Student: The target is a DUF1573 domain-containing protein from a Bacteroidota bacterium. Its site mixes nonpolar side chains with charged groups and exposed loop backbone. How can an antibody Fv cover the greasy parts while satisfying the polar ones?

Target: MRSVLWWGGLALAWAQGVLQVAPVEHPFGRVRQGTLVKATFTLRNSGTEAVQIQDIKPSCNCSVLSWERRTLLPGDSLKVEATFNTAGKVGRQRKSFAVLSTAQNSPLLFYLVGEVEASTPYGDE

Starting Fv: VH: EVQLQQSGAELVRPGASVKLSCTASGFTFTNSYFHWVKQRPEQGLEWIGRINPGTGSTRYAPKFQDKATITADTSSNTAYLQLSSLTSEDTAVYYCTRWSVFLRQVYPYWGQGTTLTVSS VL: DIQMTQTTSSLSASLGDRVTISCRASQDIKERLNWYQQKPDGTVKLLIYYTEFSGSGVPSRFSGSGSGTDYSLTISNLEQEDIATYFCQQVYTGPPTFGGGTKVEIK

Structure prediction before any mutation:
Amino acid sequence: MRSVLWWGGLALAWAQGVLQVAPVEHPFGRVRQGTLVKATFTLRNSGTEAVQIQDIKPSCNCSVLSWERRTLLPGDSLKVEATFNTAGKVGRQRKSFAVLSTAQNSPLLFYLVGEVEASTPYGDE
Amino acid sequence: EVQLQQSGAELVRPGASVKLSCTASGFTFTNSYFHWVKQRPEQGLEWIGRINPGTGSTRYAPKFQDKATITADTSSNTAYLQLSSLTSEDTAVYYCTRWSVFLRQVYPYWGQGTTLTVSS
Amino acid sequence: DIQMTQTTSSLSASLGDRVTISCRASQDIKERLNWYQQKPDGTVKLLIYYTEFSGSGVPSRFSGSGSGTDYSLTISNLEQEDIATYFCQQVYTGPPTFGGGTKVEIK
């Protein structure tokens, strides 16, 4: 690390871990209240050093995340499954998640976006 | 758990210099920067600067470039803030704080603060 | 440098109240906004990072929201231990800068 710092003004030579997420925002459209919204996000190490993921945190306790806990080498990808429980939610929703890692751009944010319709009180599916 | 222990209160005269210390301990990452923050009641919180203890690299807010010198001793896991040419404007509480390696630009670890009084 | 403004410097509320503290940035800070609690003894604790994520061990009654230039911290059920001064901090660009603080007291 020290041997490559500020060499000849070419900062592009710095080794670093960098994460990208695709998509940054996952649209789930319009769902009825009580639906479990599920989505898949892909994390990719687009940097030149290994990245360790400590945690992926939802902004509220209404969501759960699942991913394989492993080191991401340069070029590796990792799928992240997010589940958002819409119980007690109505209207437009933008749920955020933070990837905590050794990457230079940690924390990395990604989102579920959509609309939750109120349950009807009678008879409608 | 990371803990930051700061040196005790200081009472100094105008024109002098002072050196404050902040020692880290615990079972967390060791590669994170030490940051210093100044707090005066009427001025709130001001970021002074930071040091990478592994490389010695520093960065300062423009306001503090000629006032503050930040150093570190990696063998003792201690960072220092030296303040020069003290005036009454330097009377404040000074905090050290650190990032998490996983939470860049987030300051989860704070020392207890060191009160500096500059008095004639 | 980005200026952070907390227009309410002090507020009083009753135990159990819902308290909301506002913070405004001089420009869009892309949700890079942290909240800190400073107890009367000077102890500082991270509450919320990047607008809405809870710090370690932070009670669920603390929540954050906002976007662009306007942000808030909410205490849903004020407790005695929440007597403190609350600071916002932007970490989007330049030197990290803090709001002036909002002191919360119990009536």

Tutor: Every structure and outcome here is predicted from a modeled interface, not measured. Numbering is sequential along each chain, without an antibody scheme. Binder residues carry VH or VL, and the rest are the target's.

Initially, VH F102 lies against Q54 and L100 through T102, VH L103 touches L100, and VH R104 hydrogen-bonds to loop backbone. VL E31 forms a salt bridge with R94, VL Y50 covers P107 and L109, and VL E52 hydrogen-bonds to S96. VL F53 sits among K57, P58, S59, S96, F97, A98 and L109. Each trial is compared with the parent sequence, the best design so far.

Student: What comes of VH F102Y with VH R104Y, in CDR-H3?

Tutor: Predicted binding is about the same, so the parent sequence stays. VH Y102 keeps the phenylalanine's contacts. VH Y104 gives up arginine's side-chain hydrogen bonds to the T102 and A103 backbone, but rests against A103 and Q104 and pairs its backbone with that of S106. Framework residue VL Y49 also reaches P107, so gains may offset losses.

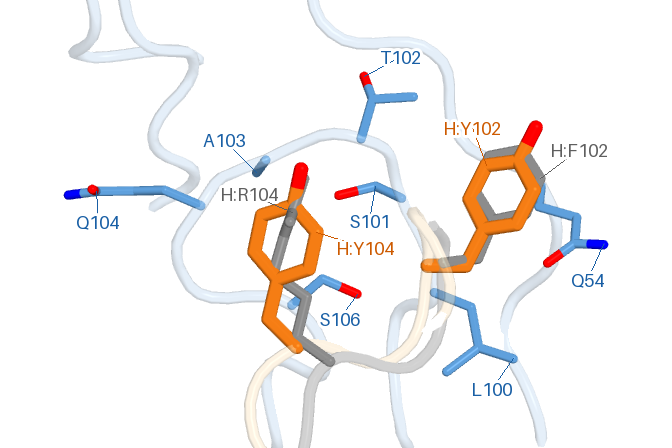
VH F102Y and VH R104Y near Q54, L100 and Q104, with old side chains gray, new ones orange and target residues blue. Only one of the repeated predictions is pictured each time, with dashes for its possible hydrogen bonds; the text follows the consensus of the predictions, so the two can differ.

Student: And VH N31S with VL E31D?

Tutor: This pair ranks better and becomes the parent sequence. VH position 31, in CDR-H1, has no lasting target contact either way. In CDR-L1, the shorter VL D31 keeps the R94 salt bridge and adds a hydrogen bond to Y111, while VH V106 and VL Y49 gain contact with P107. Aspartate seems the likelier contributor, but the replacements are not separated.

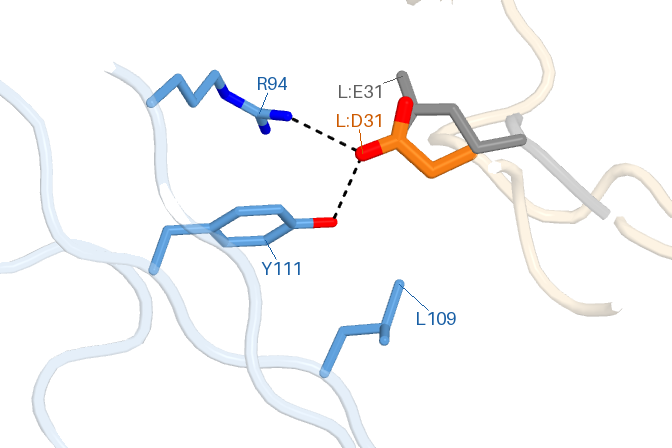
VL E31D beside R94, L109 and Y111.

Student: What about VL D31F with VL F53I?

Tutor: They are heavily disfavored by the calculation and are dropped. The model cannot place this variant reliably, so its contacts are unknown. Phenylalanine cannot form the R94 salt bridge, and isoleucine removes a well-surrounded CDR-L2 ring; either could matter.

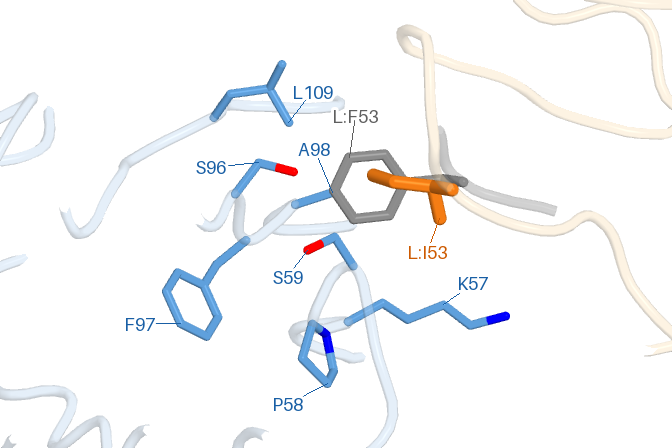
VL F53I with K57, P58, F97 and L109.

Student: How do VH F102S and VH R104N fare together?

Tutor: They rank about level with the parent sequence, which stays. VH S102 covers less surface but still touches L100 and hydrogen-bonds to Q54. VH N104 bonds to the backbone of Q104 as well as A103, while VH V106 leaves P107. New polar contacts may compensate for lost packing.

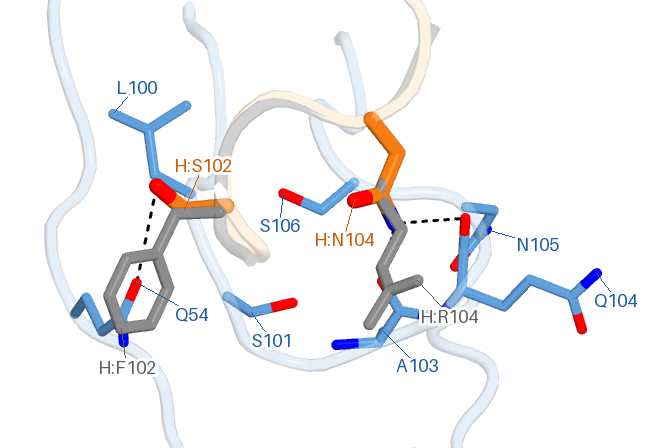
VH F102S and VH R104N near Q54, L100, A103 and Q104.

Student: What does VL Y50F do in CDR-L2?

Tutor: Predicted binding is stronger, and the replacement is carried forward. Both rings lie against P107 and L109, so the contacts alone do not explain it. Perhaps removing the hydroxyl avoids the cost of stripping its water beside a nonpolar patch.

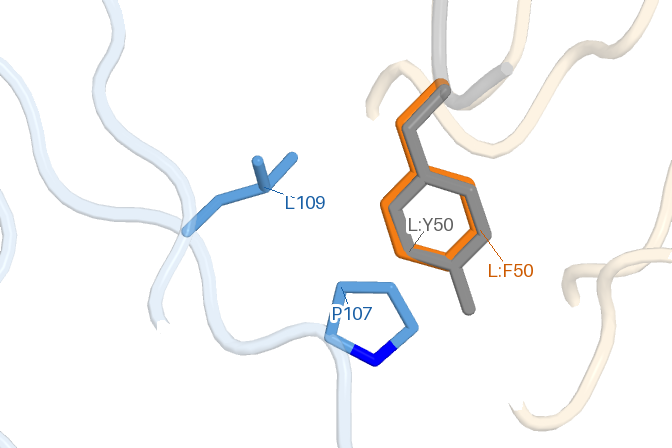
VL Y50F beside P107 and L109.

Student: And VH T55S with VH F102P?

Tutor: The calculation favors them, and both enter the parent sequence. VH position 55, in CDR-H2, makes no consistent contact before or after. VH P102 retains Q54, L100, S101 and the backbone hydrogen bond to S106, but loses T102. VH L103 also loosens from L100, and VH V106 from P107. Lost contacts hardly explain a gain; proline may stiffen the loop in a suitable shape, though neither replacement is tested alone.

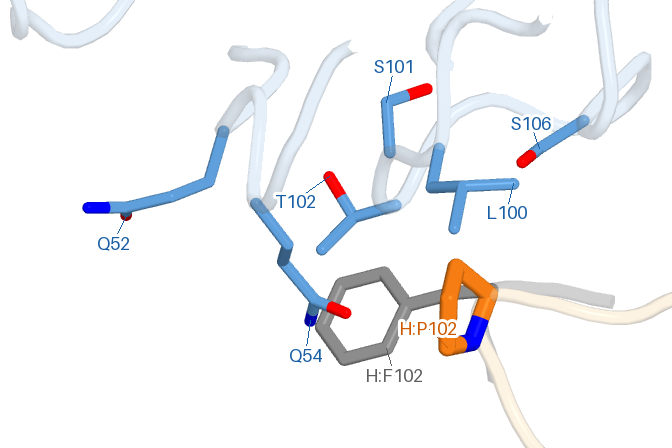
VH F102P near Q54, L100, S101 and S106.

Student: What happens with VH R104S alone?

Tutor: It is expected to hurt, so arginine stays. Serine hydrogen-bonds to the backbone of Q104 and S106, but loses the bonds to T102 and A103 and the packing against A103 and Q104. It may be too short to reach A103, which arginine, tyrosine and asparagine all contact.

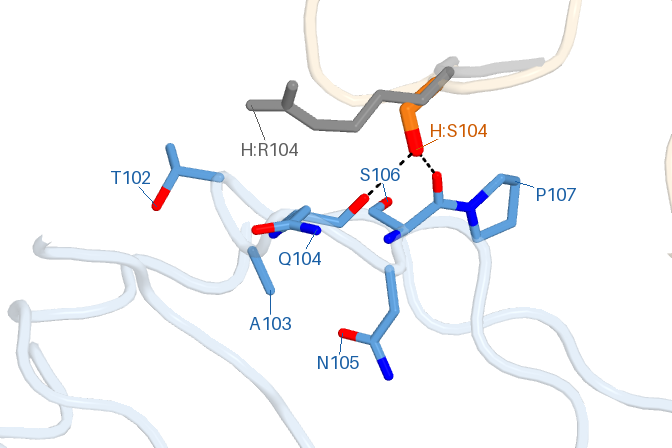
VH R104S beside T102, A103, Q104 and S106.

Student: How about VL D31F with VL F53T?

Tutor: This trial ranks far worse and is set aside. No trustworthy bound arrangement emerges. The acid facing R94 and Y111 again disappears together with the ring beside P58 and F97, so their effects cannot be separated.

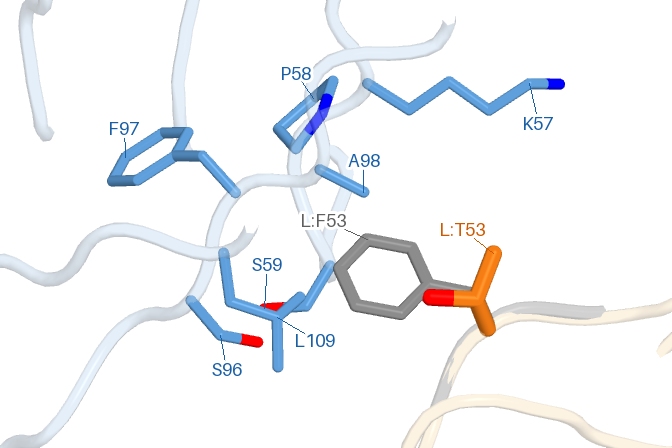
VL F53T, laid onto the parent sequence's pose, near P58, F97 and L109.

Student: What follows from VH R104N with VL F53W?

Tutor: Predicted binding is far weaker, and neither is kept. VH N104 bonds to the loop backbone but loses T102 and arginine's packing. VL W53 touches the same residues as phenylalanine, while VL Y49 leaves P107. Since asparagine is tolerated in an earlier pairing, tryptophan's bulk is a plausible cause, but that pairing has a different residue at VH position 102.

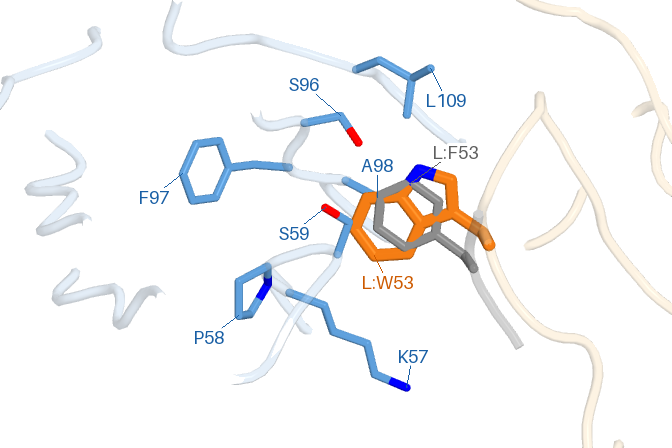
VL F53W among K57, P58, F97 and L109.

Student: And VL F53Y?

Tutor: The ranking is essentially unchanged, so phenylalanine remains. Tyrosine preserves most of the packing and adds hydrogen bonds to S96 and the backbone of S96, F97 and A98. These may only repay the cost of burying its hydroxyl.

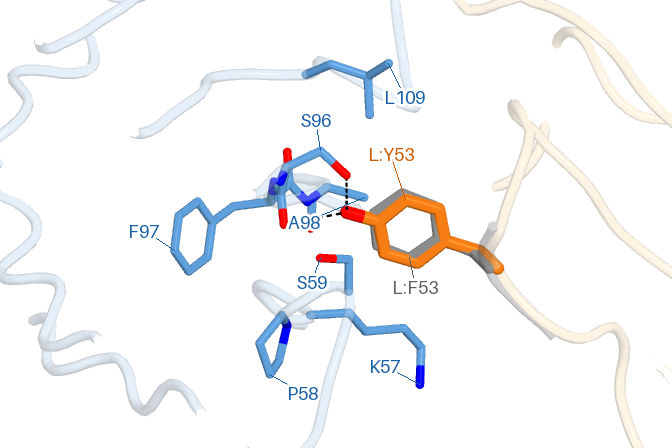
VL F53Y beside S96, F97 and A98.

Student: What do VH L103M and VH R104K do?

Tutor: Together they rank worse, leaving the parent sequence in place. VH M103 settles against L100 and P107, which leucine only grazes. VH K104 keeps the positive charge and the Q104 and S106 contacts but loses T102 and A103, and VL Y49 loses P107. Those losses may outweigh methionine's packing, though either replacement could be responsible.

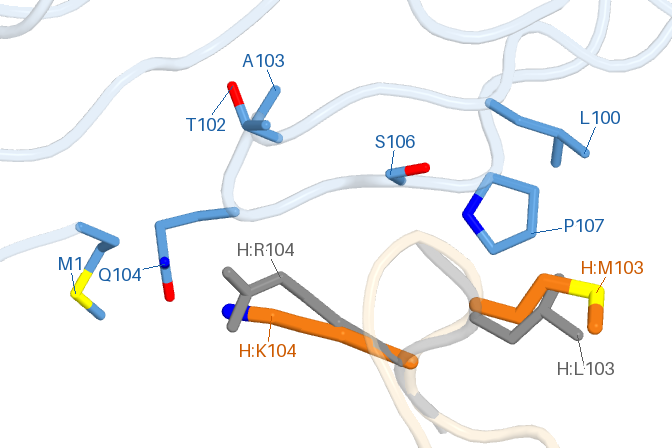
VH L103M and VH R104K near L100, A103, Q104 and P107.

Student: How does VL D31L fare?

Tutor: It is expected to hurt greatly and is not adopted. Leucine still touches Y111, but can neither hydrogen-bond to it nor pair with R94. Because leucine roughly resembles aspartate in shape, this single replacement points to the importance of those polar interactions.

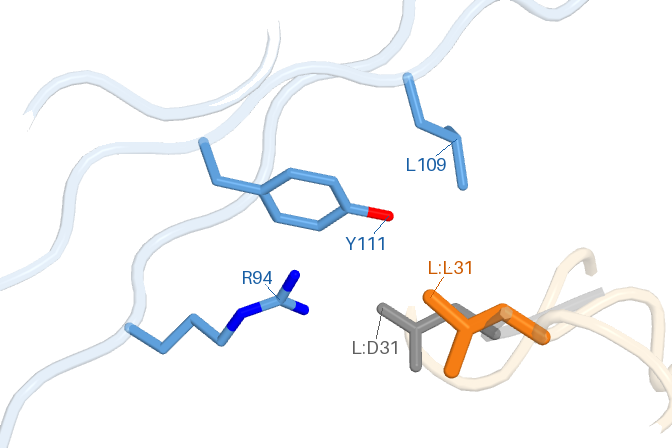
VL D31L beside R94 and Y111.

Student: What about VL F50N?

Tutor: Predicted binding is weaker, so the ring stays. Asparagine keeps L109, but both it and VL Y49 lose P107. A new hydrogen bond from VL R32 to the P107 backbone apparently cannot replace that nonpolar cover.

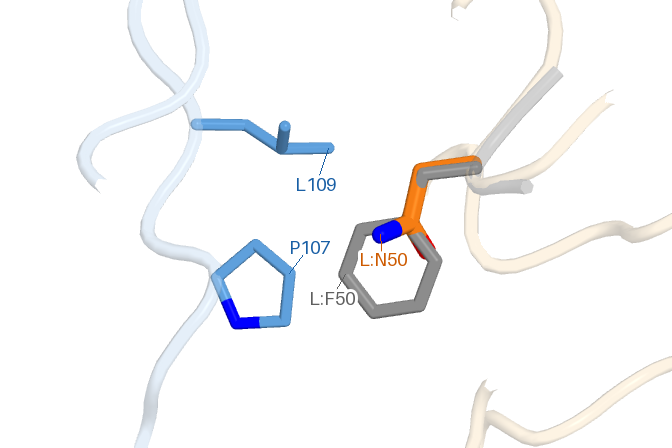
VL F50N beside P107 and L109.

Student: And VL R32K with VL F50T?

Tutor: The calculation strongly disfavors the pair, and it is discarded. In CDR-L1, VL K32 loses arginine's contact with L109 and only brushes P107. VL T50 keeps L109 but loses P107, which VL Y49 also leaves. Uncovering this patch probably contributes, though each replacement's share is unknown.

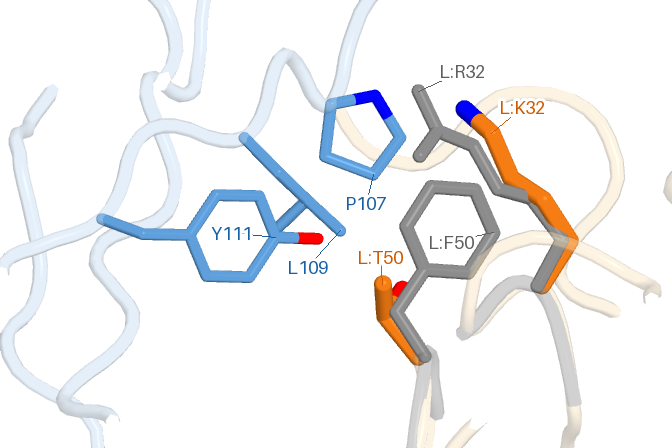
VL R32K and VL F50T near P107, L109 and Y111.

Student: Which design ranks best overall?

Tutor: The one carrying VH N31S, VH T55S, VH F102P, VL E31D and VL Y50F. Its predicted binding is far stronger than the starting design's, and its interface is modeled with confidence.

Final Fv: VH: EVQLQQSGAELVRPGASVKLSCTASGFTFTSSYFHWVKQRPEQGLEWIGRINPGSGSTRYAPKFQDKATITADTSSNTAYLQLSSLTSEDTAVYYCTRWSVPLRQVYPYWGQGTTLTVSS VL: DIQMTQTTSSLSASLGDRVTISCRASQDIKDRLNWYQQKPDGTVKLLIYFTEFSGSGVPSRFSGSGSGTDYSLTISNLEQEDIATYFCQQVYTGPPTFGGGTKVEIK

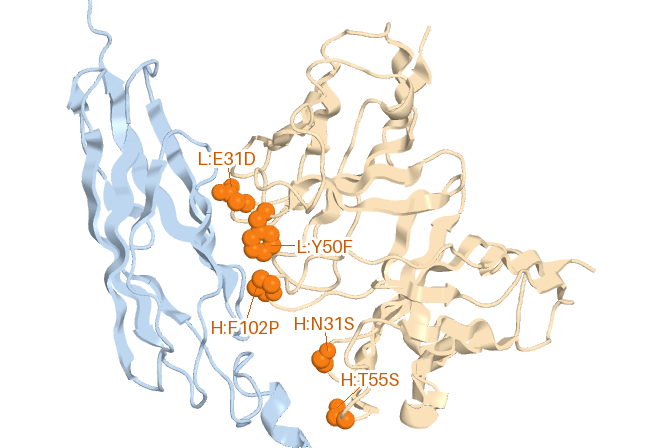
The final complex, with the target pale blue, the binder pale orange and side chains that differ from the start as orange spheres.

Student: What does this target want from a binder?

Tutor: The predictions favor aspartate at VL 31 facing R94 and Y111, phenylalanine at VL 50 over P107 and L109, and phenylalanine or tyrosine at VL 53. VL R32, VL Y49 and VL E52 supply surrounding contacts. They also favor a side chain at VH 104 that reaches A103, as arginine does. VH 102 accepts varied residues that keep its backbone bond to S106, with proline in the best design.

They argue against a hydrophobic residue at VL 31, a small polar one at VL 50, and serine at VH 104. Lysine at VH 104 and smaller residues or tryptophan at VL 53 also look unfavorable, though that evidence comes only from paired replacements.